The starting design is a 71-residue minibinder of three helices, modelled against an S23 ribosomal protein (modular protein) from the Bacteroidota/Chlorobiota group. All structures here are computed, and whether a change helps or hurts binding is a prediction that no measurement has checked.

Target sequence: MDKSKSFKDLIMWQKSHQYVLKVYRNTEKFPSHEQFNLTSQFRRAATSISLNIVEGYRRISKVEKLRFFNMAQTSLDETHYCIILSKDLNYISENQYCELIEAMENANKAINSYCYKLVQDIKNEKNKNKKNNDNEVSDIE

Starting design: MSLFERFFRALRNSGLSEIYRKYMKYNDEQIKELEEVLEDDDDDDEDEEIIAEILRQLRARRAFYEAILAQ

Predicted starting complex, target first:
């Protein structure tokens, strides 16, 4: 039986999940004194990207969805800082840096694209309701 | 040289400024679109509060990008 809809069908989740996996892989060799510092902070921020996408997916309200996807972008920005710091501290190589940046960009682009479409849907729904105040309502659902 | 100065200089020299300019542009477009939603809406008090929260987050993020780009 084929499940027609899951958060796993979202491109933004797929790209974010791939990014999270790369964060975990590229932090495995960080010094042990970072275990509860940079390593923990980086992984938590990365995981929060995907978790906020899952939470937004579960919401019915498009405005509530947008709030969670925006929180995912904020978490992604935190991971960007962690990448730069990790390279500046020489914990990752140039190749690892480029890999992480590429995955982050792919995730960010997917989230931004979804948010842009979601905002357009919100605007169109509100404009249609404004015009239909005198007539029968036909909503985008 | 301070750690922050080294960080921001590395950002400028590596071409990361182009990434943050792109992010700020997308951020500004979303701010504009949501401000238009609030301007045209006269009855959605619960949505209005949530959109205001989103705008606060977007403006804080914009301030972060702007600070980076000002370096």
């Amino acid at each position: 039986m084929d499940k027609s809809k899951s958060f796993k069908d979202l491109i933004m989740w797929q790209k974010s999940h791939q990014y999270v996996l790369k964060v975990y892989r590229n932090t495995e060799k960080f010094p042990s004194h970072e275990q509860f510092n940079l390593t923990s902070q980086f992984r938590r921020a990365a995981t929060s990207i995907s978790l906020n996408i899952v939470e937004g997916y579960r919401r019915i309200s498009k405005v509530e969805k947008l709030r969670f996807f925006n929180m995912a972008q904020t978490s992604l920005d935190e991971t960007h800082y962690c990448i730069i710091l990790s390279k500046d501290l020489n914990y990752i190589s140039e190749n690892q840096y480029c890999e992480l940046i590429e995955a982050m960009e792919n995730a960010n682009k997917a989230i931004n694209s979804y948010c842009y479409k979601l905002v357009q849907d919100i605007k169109n729904e509100k404009n249609k309701n404004k015009k239909n105040n005198d007539n029968e309502v036909s909503d985008i659902e | 040289m301070s750690l922050f100065e080294r960080f921001f200089r590395a950002l400028r020299n590596s071409g990361l400024s182009e990434i943050y300019r792109k992010y700020m542009k997308y951020n500004d477009e979303q701010i504009k679109e949501l401000e238009e939603v609030l301007e045209d809406d006269d009855d959605d008090d619960e949505d209005e509060e949530i959109i205001a929260e989103i705008l606060r987050q977007l403006r804080a993020r914009r301030a972060f990008y702007e600070a980076i780009l000002a370096q």

The binder lies across a helical face of the target. Its helix 1 rests F7 on target Y81 and I84. Helix 2 runs from target I84 and H80, past E105 and N112, to V119 and K123. Helix 3 sets I50, I51 and I54 against the patch formed by target V63, L66 and R67, while its R61 and Y65 make polar contacts around target N70, Q73 and D77. Replacements always refer to the binder, and each round is made on the running best and compared with it.

Round 1 makes Y23H/D47T and ranks level with the start, which remains the running best. In helix 2, Y23 packs on target E105 and N108, and the smaller histidine hydrogen bonds to both. In helix 3, threonine gives up the salt bridge from D47 to target K126 and only grazes target V63. Binder K22 also loses its salt bridge to target E105. The gains and losses may offset each other.

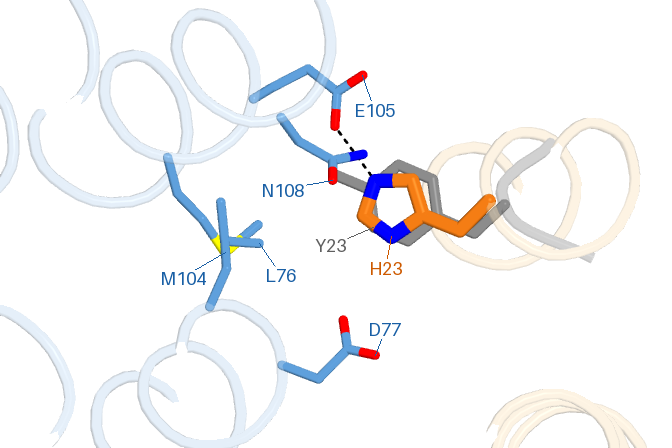
Y23H near target E105 and N108, with the old side chain in gray, the new one in orange and target residues in blue. Only one of the repeated predictions is pictured each time, with dashes for its possible hydrogen bonds; the text counts only contacts that most of the models share.

Round 2, L3E/D41N, also scores about the same and is not kept. Position 3 in helix 1 has no lasting target contact as either leucine or glutamate. In the loop, D41 has none either, and asparagine merely brushes target K126. Little changes at the interface, which fits the result.

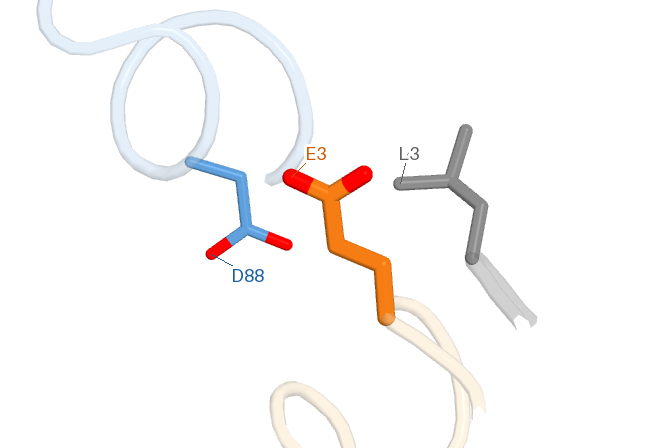
L3E, shown with target D88.

In round 3, E33L/I50F underperforms the start in silico. E33 in helix 2 hydrogen bonds to target Q120 and forms a salt bridge with target K123. Leucine can do neither, although it packs on target Y116, V119 and Q120. In helix 3, phenylalanine keeps the contact of I50 with target V63 but loses target R67, and binder R61 drops its hydrogen bond to target Q73. Either replacement could be responsible.

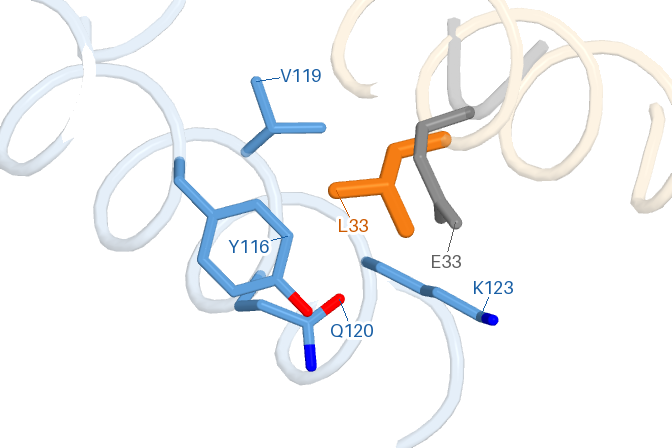
E33L among target Y116, V119, Q120 and K123.

Round 4 tries Y23A/D44T, which ranks worse. Alanine is too short to reach target E105 and N108, while loop position 44 stays off the target with either residue. Binder V37 and D43 gain polar contacts with target K126, but F7 leaves target I84, and K22 and R61 lose their links to target E105 and Q73. Emptying position 23 is the likelier cost.

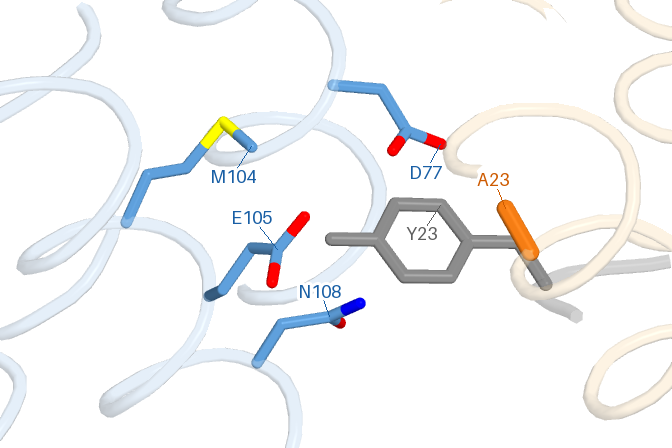
Y23A with target D77, M104, E105 and N108.

Y23V/I50V, in round 5, scores below the start. Valine at 23 makes only glancing contact with target N108, whereas valine at 50 still packs on target V63 and R67. Binder R61 loses its hydrogen bonds to target N70, and K22 its salt bridge. Together with the alanine result, this suggests that a short nonpolar side chain serves position 23 poorly.

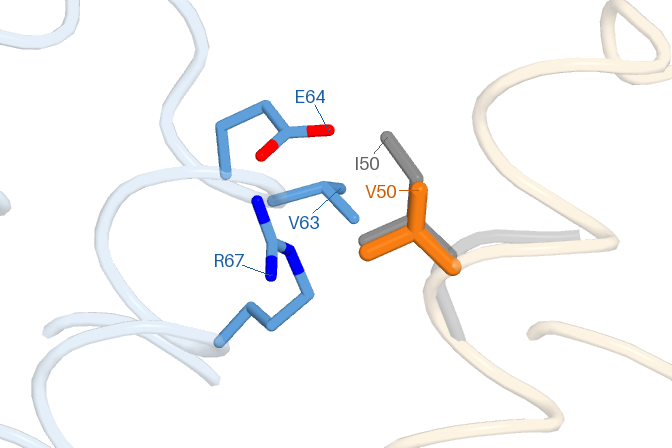
I50V beside target V63, E64 and R67.

Round 6 brings Y20H/I50W and ranks worse. Y20 in helix 2 both packs on target H80 and hydrogen bonds to it, but the shorter histidine hardly reaches it. Tryptophan at 50 retains target V63 and R67 and adds target E64. The broader contact does not rescue the pair, though it is unclear whether the bulky ring adds a cost of its own.

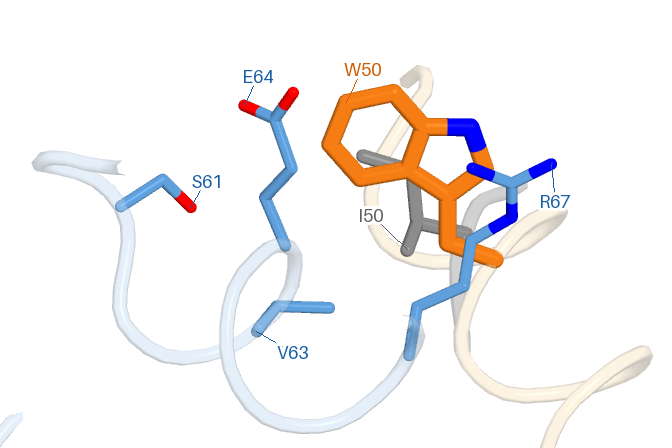
I50W with target S61, V63, E64 and R67.

With Y26S/L58H, round 7 underperforms in silico. Serine in helix 2 retains just a trace of the packing between Y26 and target N112. Position 58 in helix 3 skims target N70 before and after. Binder I54 gains contact with target N70, but E33 comes off target V119, L34 off target L66, and R61 off its hydrogen bond to target Q73. The tyrosine ring may help seat this stretch of helix 2.

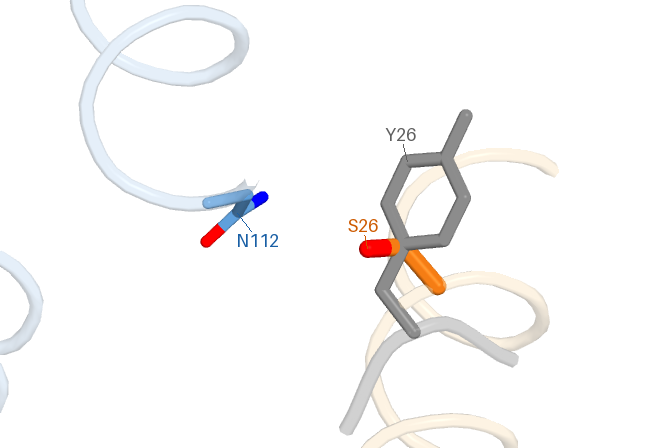
Y26S next to target N112.

Round 8, E33R/L34I, scores on a par with the start, which stays the running best. Arginine puts a positive charge near target K123, where glutamate had a salt bridge. However, it keeps the hydrogen bond to target Q120, adds one to the backbone of target Y116, and packs on target Y116 and V119. Isoleucine at 34 holds target V119 but loses target L66, and binder Y26 gains a hydrogen bond to the backbone of target N112. Hydrogen bonding may matter more than charge at position 33.

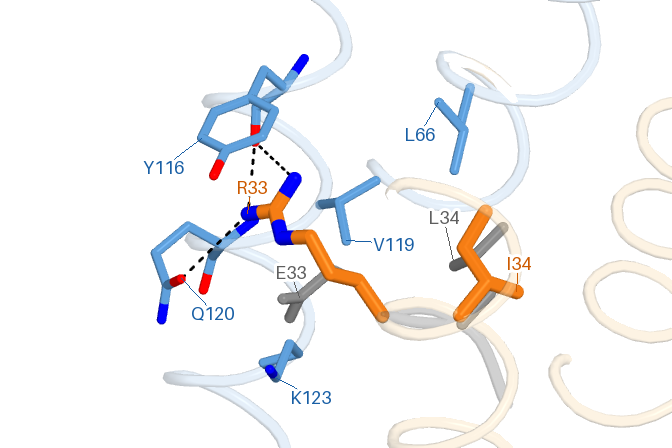
E33R and L34I with target L66, Y116, V119, Q120 and K123.

Round 9 makes Y23K/D47E, which outperforms the start in silico and becomes the running best. Lysine leaves target E105 and N108 to form a salt bridge with target D77 and pack on target H80. Its long, positively charged side chain plausibly suits this acidic area. Glutamate at 47 preserves the contacts with target V63 and K126. Binder Y26 now packs on and hydrogen bonds to target Q73, and D40 pairs with target K130, although K22 loses target E105. The contacts point toward the lysine, but neither replacement is tested alone.

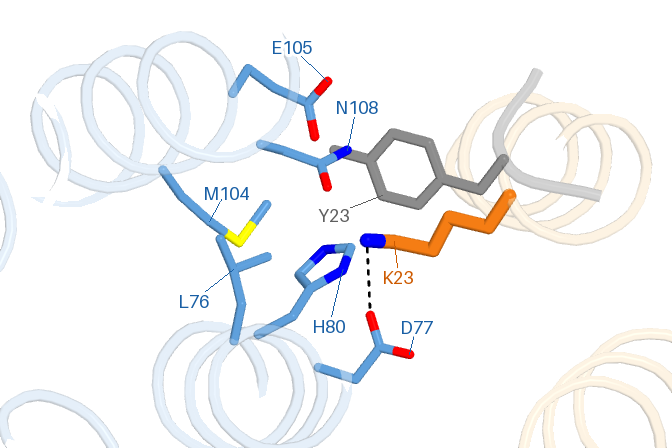
Y23K with target D77, H80, E105 and N108.

In round 10, F7M/D40E ranks about equal to the new running best and is set aside. Methionine covers target Y81 and I84 as phenylalanine does, so a flexible hydrophobic side chain appears acceptable here. Glutamate at the end of helix 2 loses the salt bridge from D40 to target K130, and binder L16 slips off target I84, with no evident net cost.

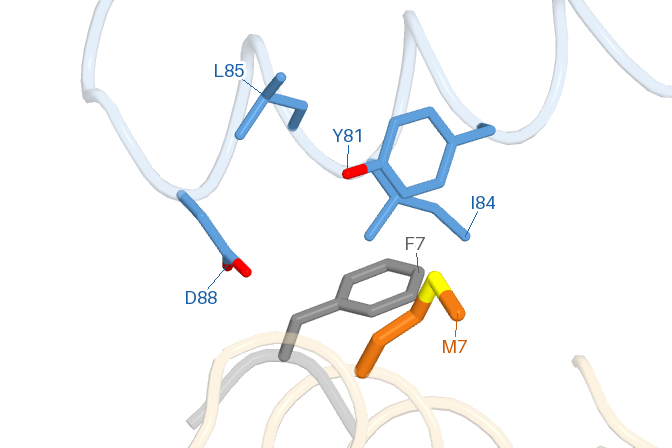
F7M against target Y81, I84, L85 and D88.

I19V/E36L scores below the running best in round 11. Both positions are in helix 2. Valine, a carbon shorter than isoleucine, turns packing on target H80 into a faint touch, and leucine cannot replace the salt bridge from E36 to target K123. Binder Y26 also loses target Q73, and E53 stops packing on target R67. Both replacements remove a contact, so the cost may be shared.

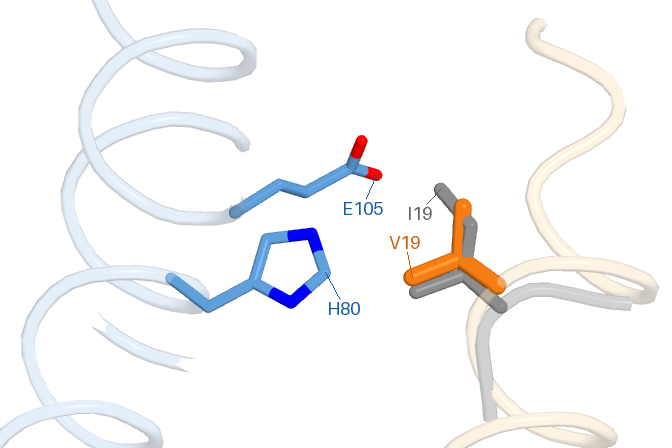
I19V near target H80 and E105.

Round 12, F7N/I19D, ranks worse. Asparagine keeps contact with target Y81 but not with the hydrophobic target I84. Aspartate gives up the packing on target H80 and brings a negative charge close to target E105, where repulsion is expected. Binder R61 gains a hydrogen bond to target T74, while Y26 stops packing on target Q73. Small polar residues seem ill suited to at least one of these sites.

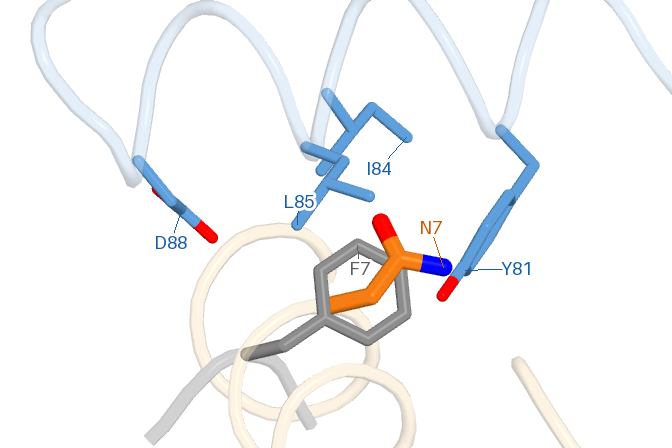
F7N with target Y81, I84, L85 and D88.

Round 13 tries L3F/K23R, which scores much the same and is not kept. L3 packs on target L89 in the running best, and phenylalanine loses that contact. Arginine at 23 forms salt bridges with both target D77 and E105 but no longer packs on target H80. Binder L16 and E53 lose packing on target I84 and R67, respectively. Either long basic residue seems workable at 23.

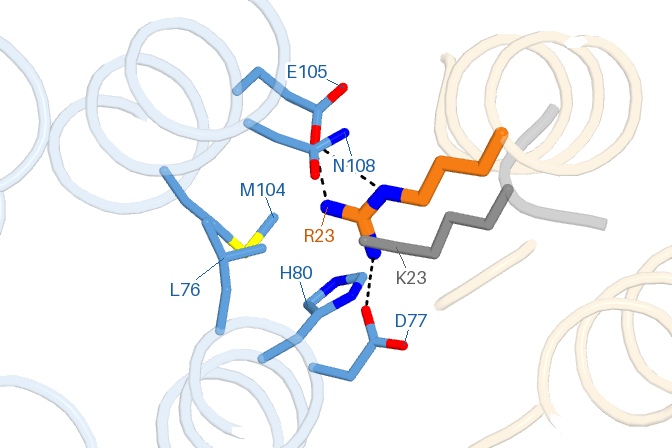
K23R with target D77, H80 and E105.

In round 14, K25D/Y26D underperforms in silico. Position 25 in helix 2 has no steady contact before or after. Aspartate at 26 loses the tyrosine's hydrogen bond and packing with target Q73 and scarcely meets target N112, while binder I54 picks up target N70. As with serine, the missing ring is the likely problem, though clustered negative charge could also contribute.

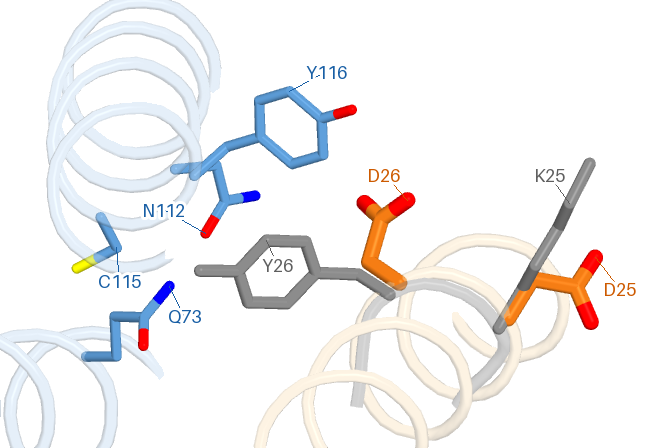
Y26D and K25D with target Q73, N112, C115 and Y116.

Round 15, K22R/D40E, ranks better, and both replacements are carried forward. K22 has no steady contact in the previous running best, whereas arginine, with its longer reach and broad charged tip, forms a salt bridge with target E105. Glutamate at 40 this time maintains the bridge to target K130. Since D40E brought no gain alongside F7M, the arginine is the more plausible source, though it is not isolated.

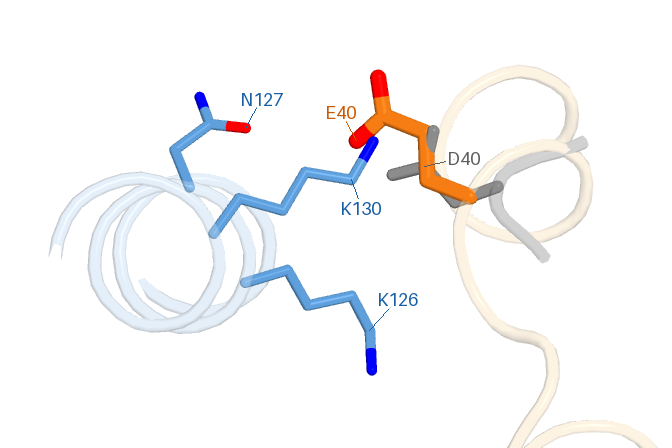
D40E near target K126, N127 and K130.

E53M/Y65W, in round 16, scores far below the running best. Both positions are in helix 3. Methionine loses the salt bridge and most of the packing between E53 and target R67. Tryptophan still lies on target D77 but, without the tyrosine hydroxyl, no longer hydrogen bonds to it. Binder K23 regains packing on target H80, yet Y26 and R61 lose contacts with target Q73, and E33 with target V119. Losing polar anchors at two separate places on the helix may explain the size of the drop.

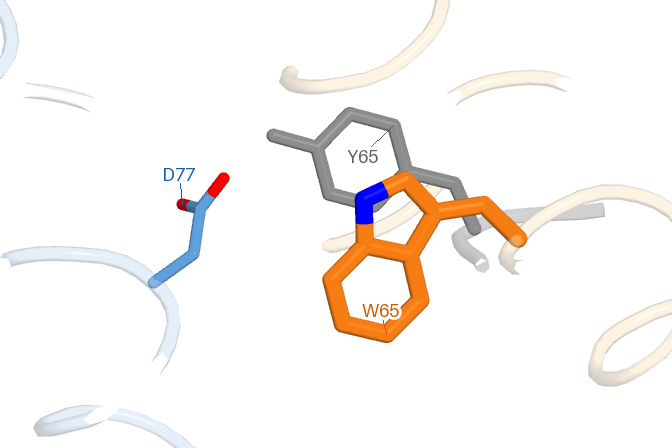
Y65W beside target D77.

Round 17 makes L11I/L16H, which scores above the running best and takes its place. Isoleucine in helix 1 only just reaches target I84, where L11 had no steady contact. Histidine in helix 2 keeps the packing of L16 on target I84, adds packing on target Y97, and hydrogen bonds to target H80 and Y97. Binder K23 also gains a hydrogen bond to target H80. A ring that both packs and hydrogen bonds appears to suit this partly polar site, although the isoleucine may contribute.

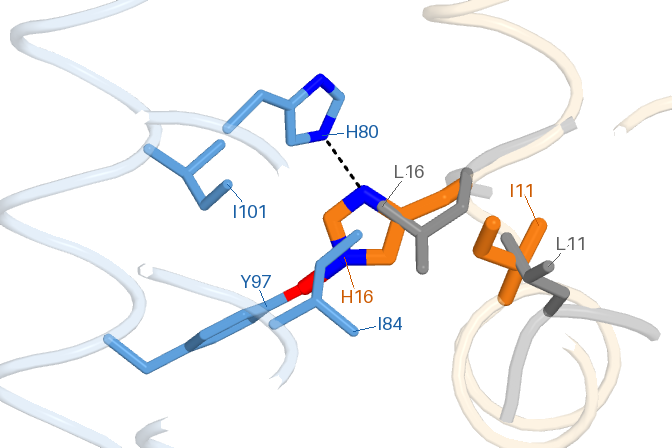
L16H and L11I with target H80, I84, Y97 and I101.

In round 18, R6K/E36Q ranks no differently and is not adopted. R6 in helix 1 forms a salt bridge with target D88 and hydrogen bonds to its backbone, while lysine keeps only the packing. Glutamine at 36 trades the salt bridge with target K123 for a hydrogen bond. These outlying charge pairs seem to tolerate conservative replacement.

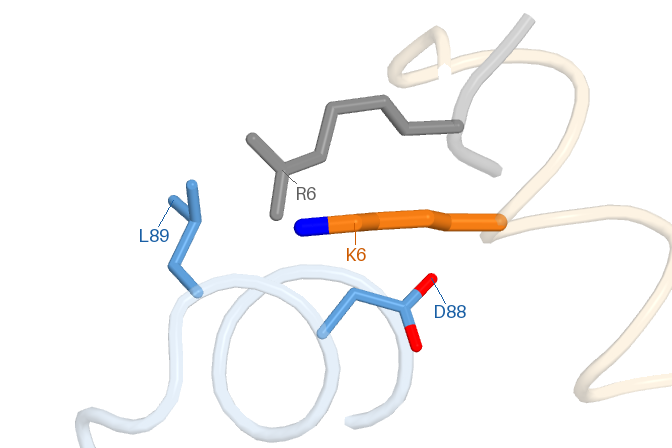
R6K near target D88 and L89.

Round 19, I50W/R61L, ranks far worse. R61 hydrogen bonds to the backbone and side chain of target N70 and to target Q73 and T74. Leucine loses that whole network and simply rests on target D77. Tryptophan at 50 touches target V63 and E64 but leaves target R67, and binder Y26 and I54 lose packing on target Q73 and N70. I50W accompanied a smaller drop in round 6, which suggests that losing the arginine is especially costly, though the backgrounds differ.

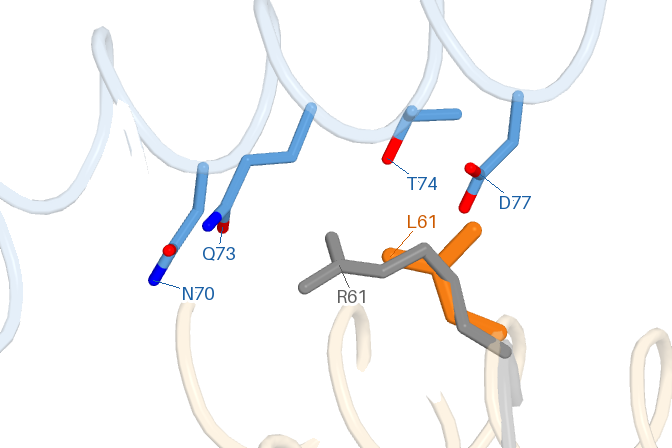
R61L with target N70, Q73, T74 and D77.

The overall best is the round 17 design. It carries L11I/L16H/K22R/Y23K/D40E/D47E and ranks far better than the start, with a confidently predicted interface.

Final design: MSLFERFFRAIRNSGHSEIYRRKMKYNDEQIKELEEVLEEDDDDDEEEEIIAEILRQLRARRAFYEAILAQ

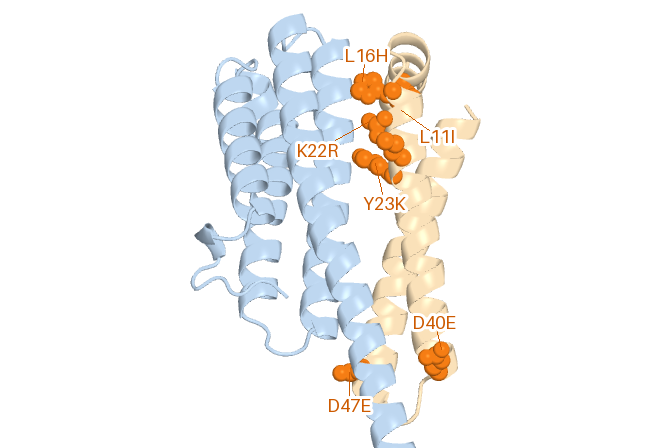
The final complex, with the target in pale blue, the binder in pale orange and side chains that differ from the start as orange spheres.

For this target, the predictions favor a polar center supported by hydrophobic packing at both ends, with the caution that every inference comes from paired replacements. At the center, they favor binder R61 for hydrogen bonding to target N70, Q73 and T74, Y65 for target D77, and Y26 for target Q73 and N112. Long basic side chains at binder 22 and 23 complement target E105 and D77. Around target H80 and Y97, the preferred binder residues are H16, I19 and Y20.

At one end, phenylalanine or methionine at binder 7 covers target Y81 and I84. At the other, aliphatic residues at binder 34, 37, 50, 51 and 54 cover the surface around target V63, L66, R67, V119 and K123. Binder E53 pairs with target R67, and positions 33 and 36 appear to need side chains that can hydrogen bond near target Q120 and K123.

The predictions disfavor short nonpolar residues at binder 23, smaller side chains at 19, 20 and 26, and an acid at 19 beside target E105. Aromatic residues at 50 appear only in designs that rank worse. Above all, they argue against trading the polar contacts of binder E53, R61 and Y65 for hydrophobic bulk, the change shared by the rounds with the largest predicted losses.